Reshaping an antibody against a DUF3144 domain-containing protein

A methionine on one of the target's helices offers a flexible, oily side chain, with a lysine and an aspartate following along the same helix. The target is a DUF3144 domain-containing protein from Alphaproteobacteria, and the binder is an antibody Fv with a heavy chain (HC) and a light chain (LC). Every structure and binding outcome here comes from computation, with nothing measured.

Target: MPDDIDNLNRKSRRAAAKTEGALDTMAFLKLADKFIDVANRENRNIKASDVHMAFLFAAARYNAHVAKNVLDVDNHEVFVKEMAEQYKEMLRQHLGDESLEPKQEKPAAKPSKPEDFLAD

Starting antibody: VH: EVQLVESGGGLVQPGGSLRLSCAASGFRLSLYVIHWVRQAPGKGLEWVASIAPFLGSTSYADSVKGRFTISADTSKNTAYLQMNSLRAEDTAVYYCARLDMARPSLFGDTPIYAFTYWGQGTLVTVSS VL: DIQMTQSPSSLSASVGDRVTITCRASQSIDNDLAWYQQKPGKAPKLLIYSADKLQSGVPSRFSGSRSGTDFTLTISSLQPEDFATYYCQQIFTDRITFGQGTKVEIK

Here is the predicted structure of the unmutated complex.
């Protein structure tokens, strides 16, 4: 029975959903897109295989800050396990998303400056 | 190919219950926000409910809150709308739609914050 | 909730006319506005996203613009296949709202 990991992920998501003042879905997606926009801009000059590792490093550093200074987590190893399980599940789901497969489309005229106006 | 197929509509008496299904293919439902949008005959579009499985969150229009429940079964790649205490004003075609998601790309052409993909709709009639 | 006030509720126009439909949000929604076309018996079809970006496969006679909380859909030269109902939609929050719709009819 694969109920250990699936149950833990569901319980964790349910607990987060019950947190008063949780970020609404559109605000969450917009925040995630801001991080992706930064990565896309960096990918203009830095190969994606380096960008994604910097992304992972930054996420770990920020999450450790939150655990220590915002949530004041008592058991760091429990926090590590919970974060790792959530990340593994998300990564597996995204790797299975056909919308992320390479696209074959005719070359089009470059859109006028959709990404050139974004600044962090 | 991304597809959404609604089913479960039909004729039901006031106060009755009905469950609609939105079967998804060509994408992982667990990664996307799924919406139900309805349209009463001759009327405009009305948002009903949404589910973000990846956040474990749901949202409801005030007109259906407490009577309708949106859910998802990721193992079946299907979203559901359980409709209880149905009223004549719930009579409508019910669509499911998927919120578009940004694709990482230098020249991304995927719509952001819109509904590119809709189902065909399923008719719910609430009448004595 | 964010109200979307769409006008006009209907209009009559001839093939080749320039058609303008407006939508006003009750508060700032950034560029989080989409325009849809709907024909009888069909699901809505996305035309414009992010206020002014044309969806793939949509003819270039369709365009969108924003000025503050006022949004405009323009059809530069109306074609016979453009007779339909048009809706604006905000998705600034997860409590989505649509405009009331504009029915475009042949004169």
């Amino acid at each position: 029975m694969p109920d250990d990991i699936d149950n833990l992920n569901r319980k964790s998501r349910r607990a987060a959903a019950k947190t008063e003042g949780a970020l609404d879905t559109m605000a969450f997606l917009k925040l995630a897109d801001k991080f992706i926009d930064v990565a896309n801009r960096e990918n203009r000059n830095i190969k994606a295989s380096d960008v994604h590792m910097a992304f992972l490093f930054a996420a770990a550093r920020y999450n450790a800050h939150v655990a220590k200074n915002v949530l004041d987590v008592d058991n760091h190893e429990v926090f590590v396990k919970e974060m790792a399980e959530q990340y593994k599940e998300m990564l597996r789901q995204h790797l299975g998303d056909e919308s992320l497969e390479p696209k074959q489309e005719k070359p089009a005229a470059k859109p006028s400056k959709p990404e050139d106006f974004l600044a962090d | 190919e991304v597809q959404l197929v609604e089913s479960g509509g039909g004729l039901v008496q006031p106060g009755g219950s009905l469950r609609l299904s939105c079967a998804a293919s060509g994408f992982r439902l667990s990664l996307y926000v799924i919406h139900w949008v309805r349209q009463a005959p001759g009327k405009g579009l009305e948002w009903v409910a949404s589910i973000a499985p990846f956040l474990g969150s749901t949202s409801y229009a005030d007109s259906v809150k407490g009577r309708f429940t949106i859910s998802a079964d990721t193992s079946k790649n299907t979203a559901y709308l359980q409709m209880n205490s149905l009223r004549a004003e719930d009579t409508a075609v019910y669509y499911c739609a998927r919120l578009d998601m940004a694709r990482p790309s230098l020249f991304g052409d995927t719509p952001i914050y819109a509904f590119t993909y809709w189902g065909q709709g399923t008719l719910v009639t609430v009448s004595s | 909730d964010i109200q979307m006030t769409q006008s006009p509720s209907s209009l009559s126009a001839s093939v080749g006319d320039r058609v303008t439909i407006t939508c006003r949000a009750s508060q700032s929604i950034d560029n989080d506005l989409a325009w849809y076309q709907q024909k009888p018996g069909k699901a809505p079809k996305l035309l414009i996203y992010s206020a002014d970006k044309l969806q793939s496969g949509v003819p270039s006679r369709f365009s969108g613009s924003r000025s503050g909380t006022d949004f405009t859909l323009t059809i530069s030269s109306l074609q016979p296949e453009d007779f339909a109902t048009y809706y604006c939609q905000q998705i600034f929050t997860d409590r989505i709202t649509f405009g009331q719709g504009t029915k475009v009819e042949i004169k």

Numbering runs sequentially along each chain, and residues without HC or LC belong to the target. Each variant is built on the baseline, the best design so far, and compared with it.

We begin with tyrosine in place of HC Phe27, glutamate in place of HC Ser30 and methionine in place of HC Phe107. The serine hydrogen-bonds to Gln93, while the phenylalanines graze Asp97 and Lys110, respectively. This form is predicted to perform worse than the baseline. HC Glu30 merely rests against Gln93, the other new residues make no lasting contact, and HC Arg28 and HC Arg103 lose hydrogen bonds as the antibody shifts. No single substitution can be blamed.

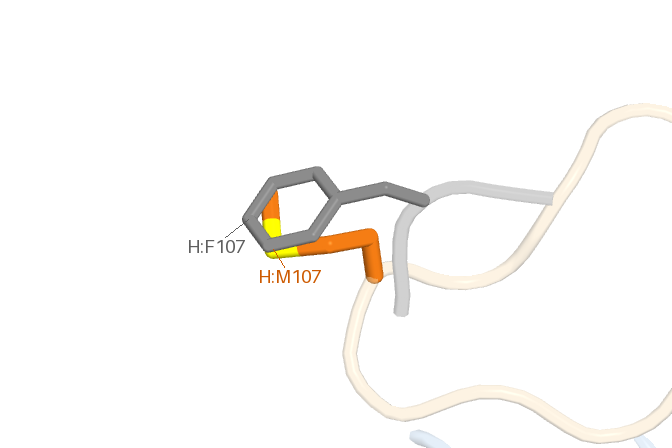
Methionine in place of HC Phe107, with the old binder overlaid on the new pose and no target residue close enough to draw; close-ups show old side chains gray, new ones orange and target residues blue. Here and below, any dashes link polar atoms that lie close in one sampled model; the text goes by what most predictions agree on, which may be fewer bonds.

Next comes phenylalanine in place of HC Leu99, which lies against Met26. The variant is expected to keep the baseline's affinity. The ring also packs on Met26, suggesting that either hydrophobic side chain serves. The leucine stays.

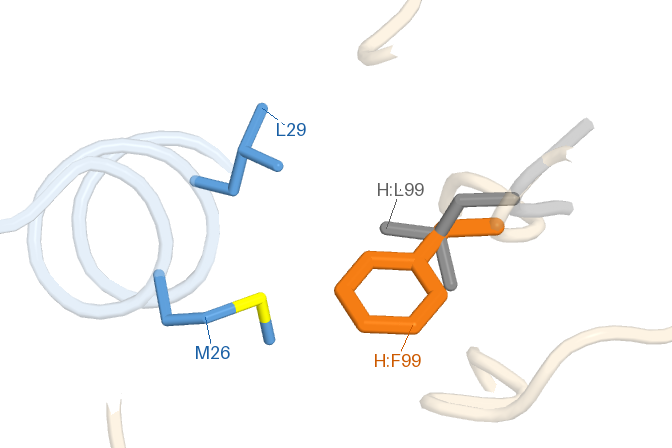
Phenylalanine in place of HC Leu99, with Met26 and Leu29.

Now take histidine in place of HC Tyr32, asparagine in place of LC Asp32 and proline in place of LC Thr93. The tyrosine hydrogen-bonds to Asp97 and Ser99, the aspartate forms a salt bridge with Lys30, and the threonine brushes Asp24 and Met26. The combination is predicted to be affinity-reducing. Histidine bonds only to Asp97, asparagine hardly reaches Lys30, and proline has no stable contact. Losing the charge pair, the Ser99 bond or both may explain it.

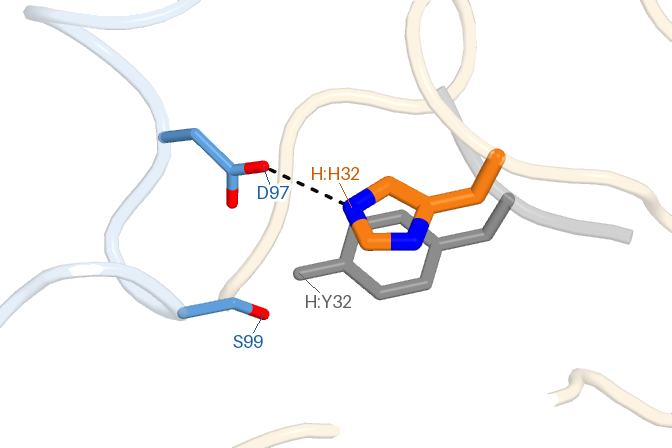
Histidine in place of HC Tyr32, with Asp97 and Ser99.

Phenylalanine in place of HC Tyr32 removes just the hydroxyl from a residue that packs on Asp97 and bonds to it and Ser99. The computed verdict is an impaired binder. Both bonds vanish and the ring only skims Asp97, so this polar target loop probably favors a hydrogen-bonding partner.

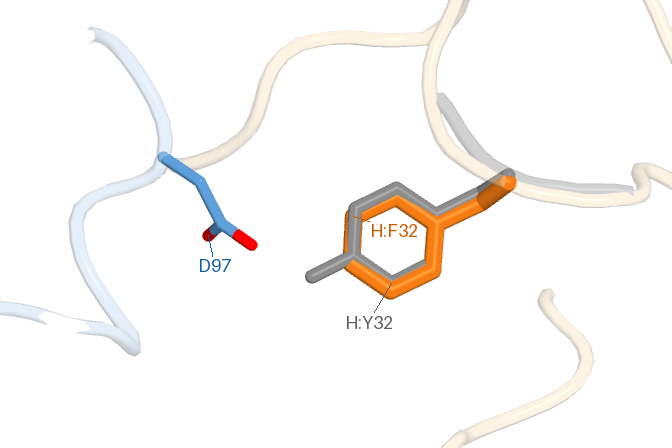
Phenylalanine in place of HC Tyr32, with Asp97, the old binder overlaid on the new pose.

Glycine in place of HC Ser30 removes a side chain that bonds to Gln93. This form is modelled as performing on a par with the baseline. Glycine makes no lasting contact and HC Arg28 also releases its Gln93 bond, so these bonds appear dispensable. The baseline stands.

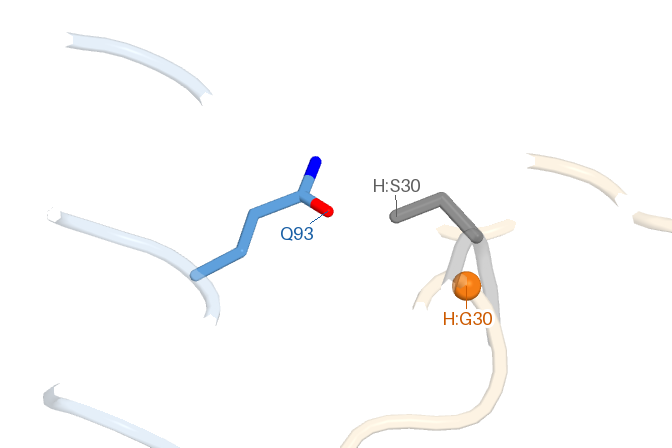
Glycine in place of HC Ser30, with Gln93.

Another variant has histidine in place of HC Leu31, arginine in place of HC Ala102 and glutamine in place of HC Tyr113. The leucine nestles against Gln93, His94 and Asp97, and the alanine grazes Asp33. The tyrosine covers Met26 and Lys30 and bonds to Asp33. The variant is expected to lose a great deal of affinity. Arginine gains a salt bridge to Asp33, but histidine contacts only Gln93 and glutamine scarcely meets Lys30. The new charge pair apparently cannot repay the lost packing.

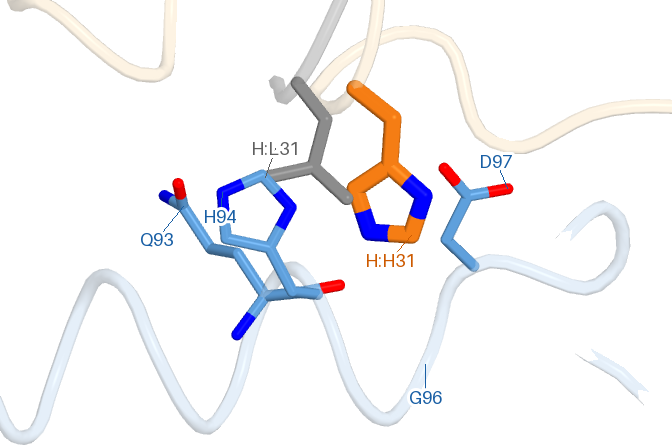
Histidine in place of HC Leu31, with Gln93, His94, Gly96 and Asp97.

Consider lysine in place of HC Arg103, glutamate in place of HC Tyr113 and serine in place of LC Asp94. The arginine bonds to the backbone of Ser99 and Glu101, the tyrosine spans Met26, Lys30 and Asp33, and the aspartate sits near the like-charged Asp24. Together they are predicted to be affinity-neutral. Lysine retains the Ser99 bond and its backbone bonds to Asn40. Serine bonds to Asp24, while glutamate puts negative charge beside Asp33. Relieving one repulsion and creating another may cancel out, and none is kept.

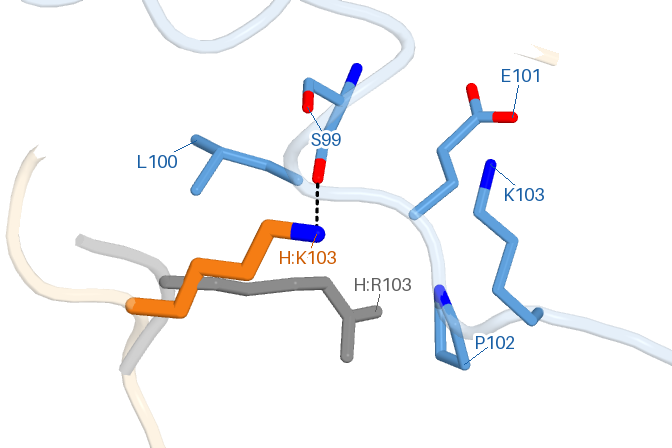
Lysine in place of HC Arg103, with Ser99 through Lys103.

We then try proline in place of HC Phe54, valine in place of HC Ser105 and alanine in place of HC Gly108. The phenylalanine packs against Phe28 and Leu29, the serine's backbone bonds to Asn40, and the glycine has no regular partner. The prediction is an impaired binder. Valine preserves the backbone bond, while proline and alanine make no stable contact. Uncovering the hydrophobic patch is a likely cause, though it is not tested alone.

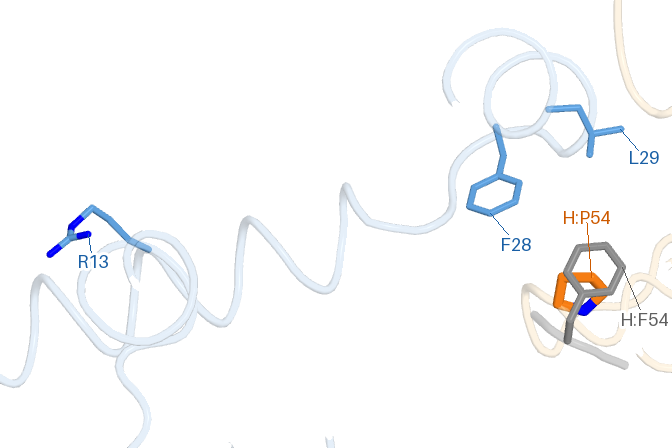
Proline in place of HC Phe54, with Arg13, Phe28 and Leu29.

Tryptophan in place of HC Arg103 replaces the side chain bonded to the Ser99 and Glu101 backbone. This form is computed to perform about as well as the baseline. The indole lies on Ser99 and Leu100, so packing may compensate for the lost bonds. The arginine remains.

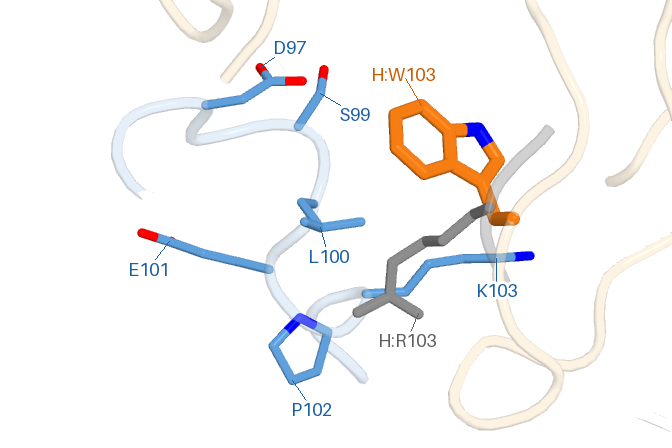
Tryptophan in place of HC Arg103, with Asp97 and Ser99 through Lys103.

Phenylalanine goes in place of HC Arg28, which bonds to Gln93 and rests on Gly96. The variant is expected to hold its affinity. The ring leans on both residues, suggesting that positive charge is optional here. The baseline is unchanged.

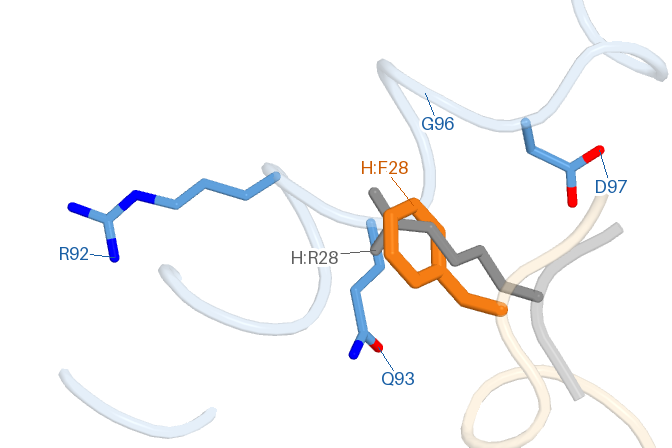
Phenylalanine in place of HC Arg28, with Arg92, Gln93, Gly96 and Asp97.

Tryptophan in place of HC Thr110 alters a CDR-H3 position with no lasting target contact. The substitution is predicted to be affinity-enhancing and joins the baseline. Tryptophan has no consistent contact either, but the antibody resettles: HC Ala102 packs on Asp33, HC Pro104 meets Leu100, and the HC Arg28 backbone bonds to Asp97. Similar contacts arise in neutral variants, so they do not fully explain the gain.

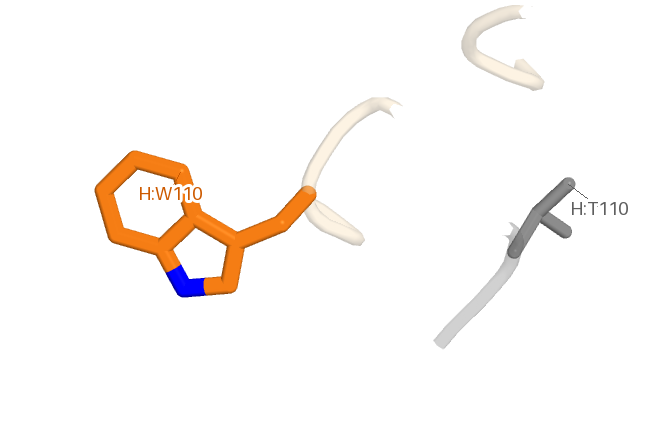
Tryptophan in place of HC Thr110, with the old binder overlaid on the new pose and no target residue close enough to draw.

Next are proline in place of HC Ala102, phenylalanine in place of HC Tyr113 and threonine in place of LC Ile96. The alanine rests on Asp33, the tyrosine covers Met26 and Lys30 and bonds to Asp33, and the isoleucine has no stable contact. The computed verdict is an improved binder, and all three are carried forward. Proline stays against Asp33, and threonine remains without a partner. Phenylalanine gives up the hydrogen bond but packs across Met26, Leu29, Lys30 and Asp33, while HC Met101 reaches Leu29. Broader packing and a stiffer loop may both help, but the credit cannot be divided.

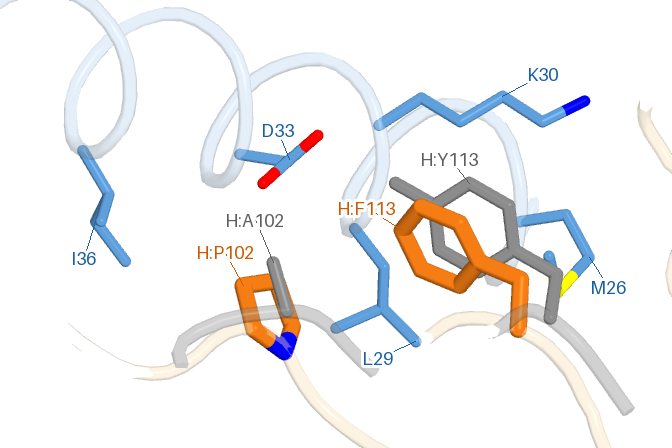
Phenylalanine in place of HC Tyr113 and proline in place of HC Ala102, with Met26, Leu29, Lys30, Asp33 and Ile36.

Glycine in place of HC Pro111 changes another residue lacking a regular target partner. This form is predicted to perform worse than the baseline. Glycine gains no contact, HC Arg28 loses bonds to Gly96 and Asp97, and HC Arg103 approaches the like-charged Lys103. The proline may brace CDR-H3 in a useful shape.

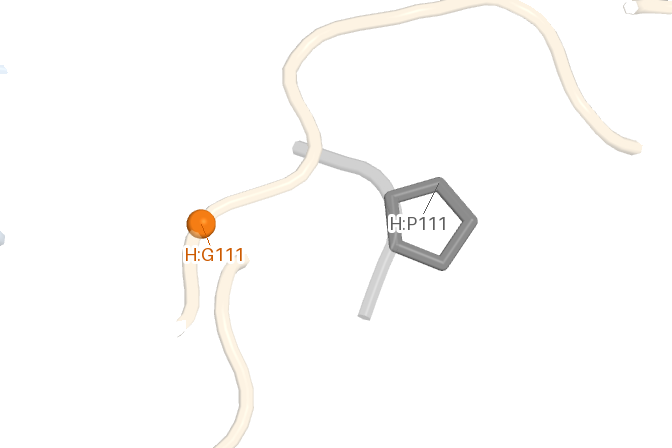
Glycine in place of HC Pro111, with the old binder overlaid on the new pose and no target residue close enough to draw.

Now take arginine in place of HC Gly26, glutamine in place of HC Pro102 and methionine in place of HC Phe113. The glycine's backbone bonds to Ser99, the proline sits on Asp33, and the phenylalanine spans Met26, Leu29, Lys30 and Asp33. The variant is expected to lose affinity. Arginine forms a salt bridge with Glu98, but glutamine only brushes the helix, methionine covers just Met26 and Leu29, and HC Met101 leaves Leu29. Reduced packing plausibly outweighs the added bridge.

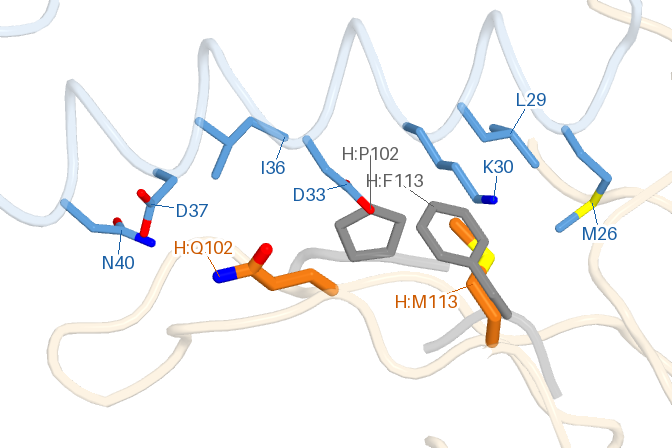
Methionine in place of HC Phe113 and glutamine in place of HC Pro102, with target residues including Met26, Leu29, Lys30 and Asp33.

The best design overall carries HC Pro102, HC Trp110, HC Phe113 and LC Thr96. It is predicted to bind better than the starting antibody, with moderate confidence in the modelled interface, where HC Trp110 now rests against Lys103.

Final antibody: VH: EVQLVESGGGLVQPGGSLRLSCAASGFRLSLYVIHWVRQAPGKGLEWVASIAPFLGSTSYADSVKGRFTISADTSKNTAYLQMNSLRAEDTAVYYCARLDMPRPSLFGDWPIFAFTYWGQGTLVTVSS VL: DIQMTQSPSSLSASVGDRVTITCRASQSIDNDLAWYQQKPGKAPKLLIYSADKLQSGVPSRFSGSRSGTDFTLTISSLQPEDFATYYCQQIFTDRTTFGQGTKVEIK

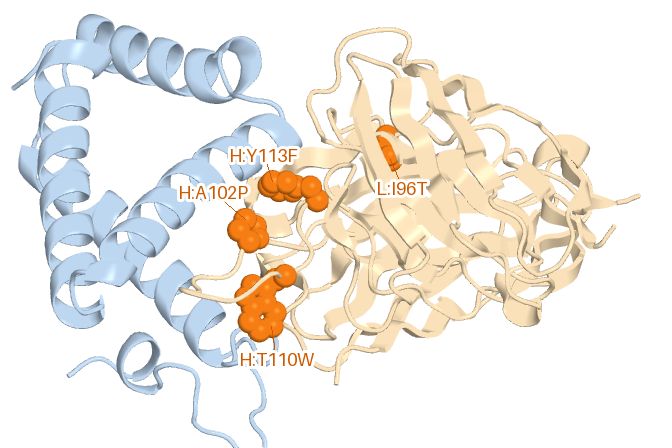
The final complex, with the target pale blue, the binder pale orange and side chains that differ from the start as orange spheres.

For this target, the predictions favor hydrophobic cover of the helix bearing Met26, Phe28 and Leu29, with rings at HC 54 and HC 113 and leucine or phenylalanine at HC 99. They also favor leucine at HC 31 against Gln93 and His94, a compact HC 102 against Asp33, and an acidic LC 32 facing Lys30. These preferences, except at HC 99, rest on combined substitutions. Single substitutions support tyrosine at HC 32 to bond with Asp97, tryptophan at HC 110 and proline at HC 111, while HC 28, HC 30 and HC 103 tolerate some change. The models argue against removing the HC Tyr32 hydroxyl, loosening CDR-H3 at HC 111, or giving up packing for a new salt bridge.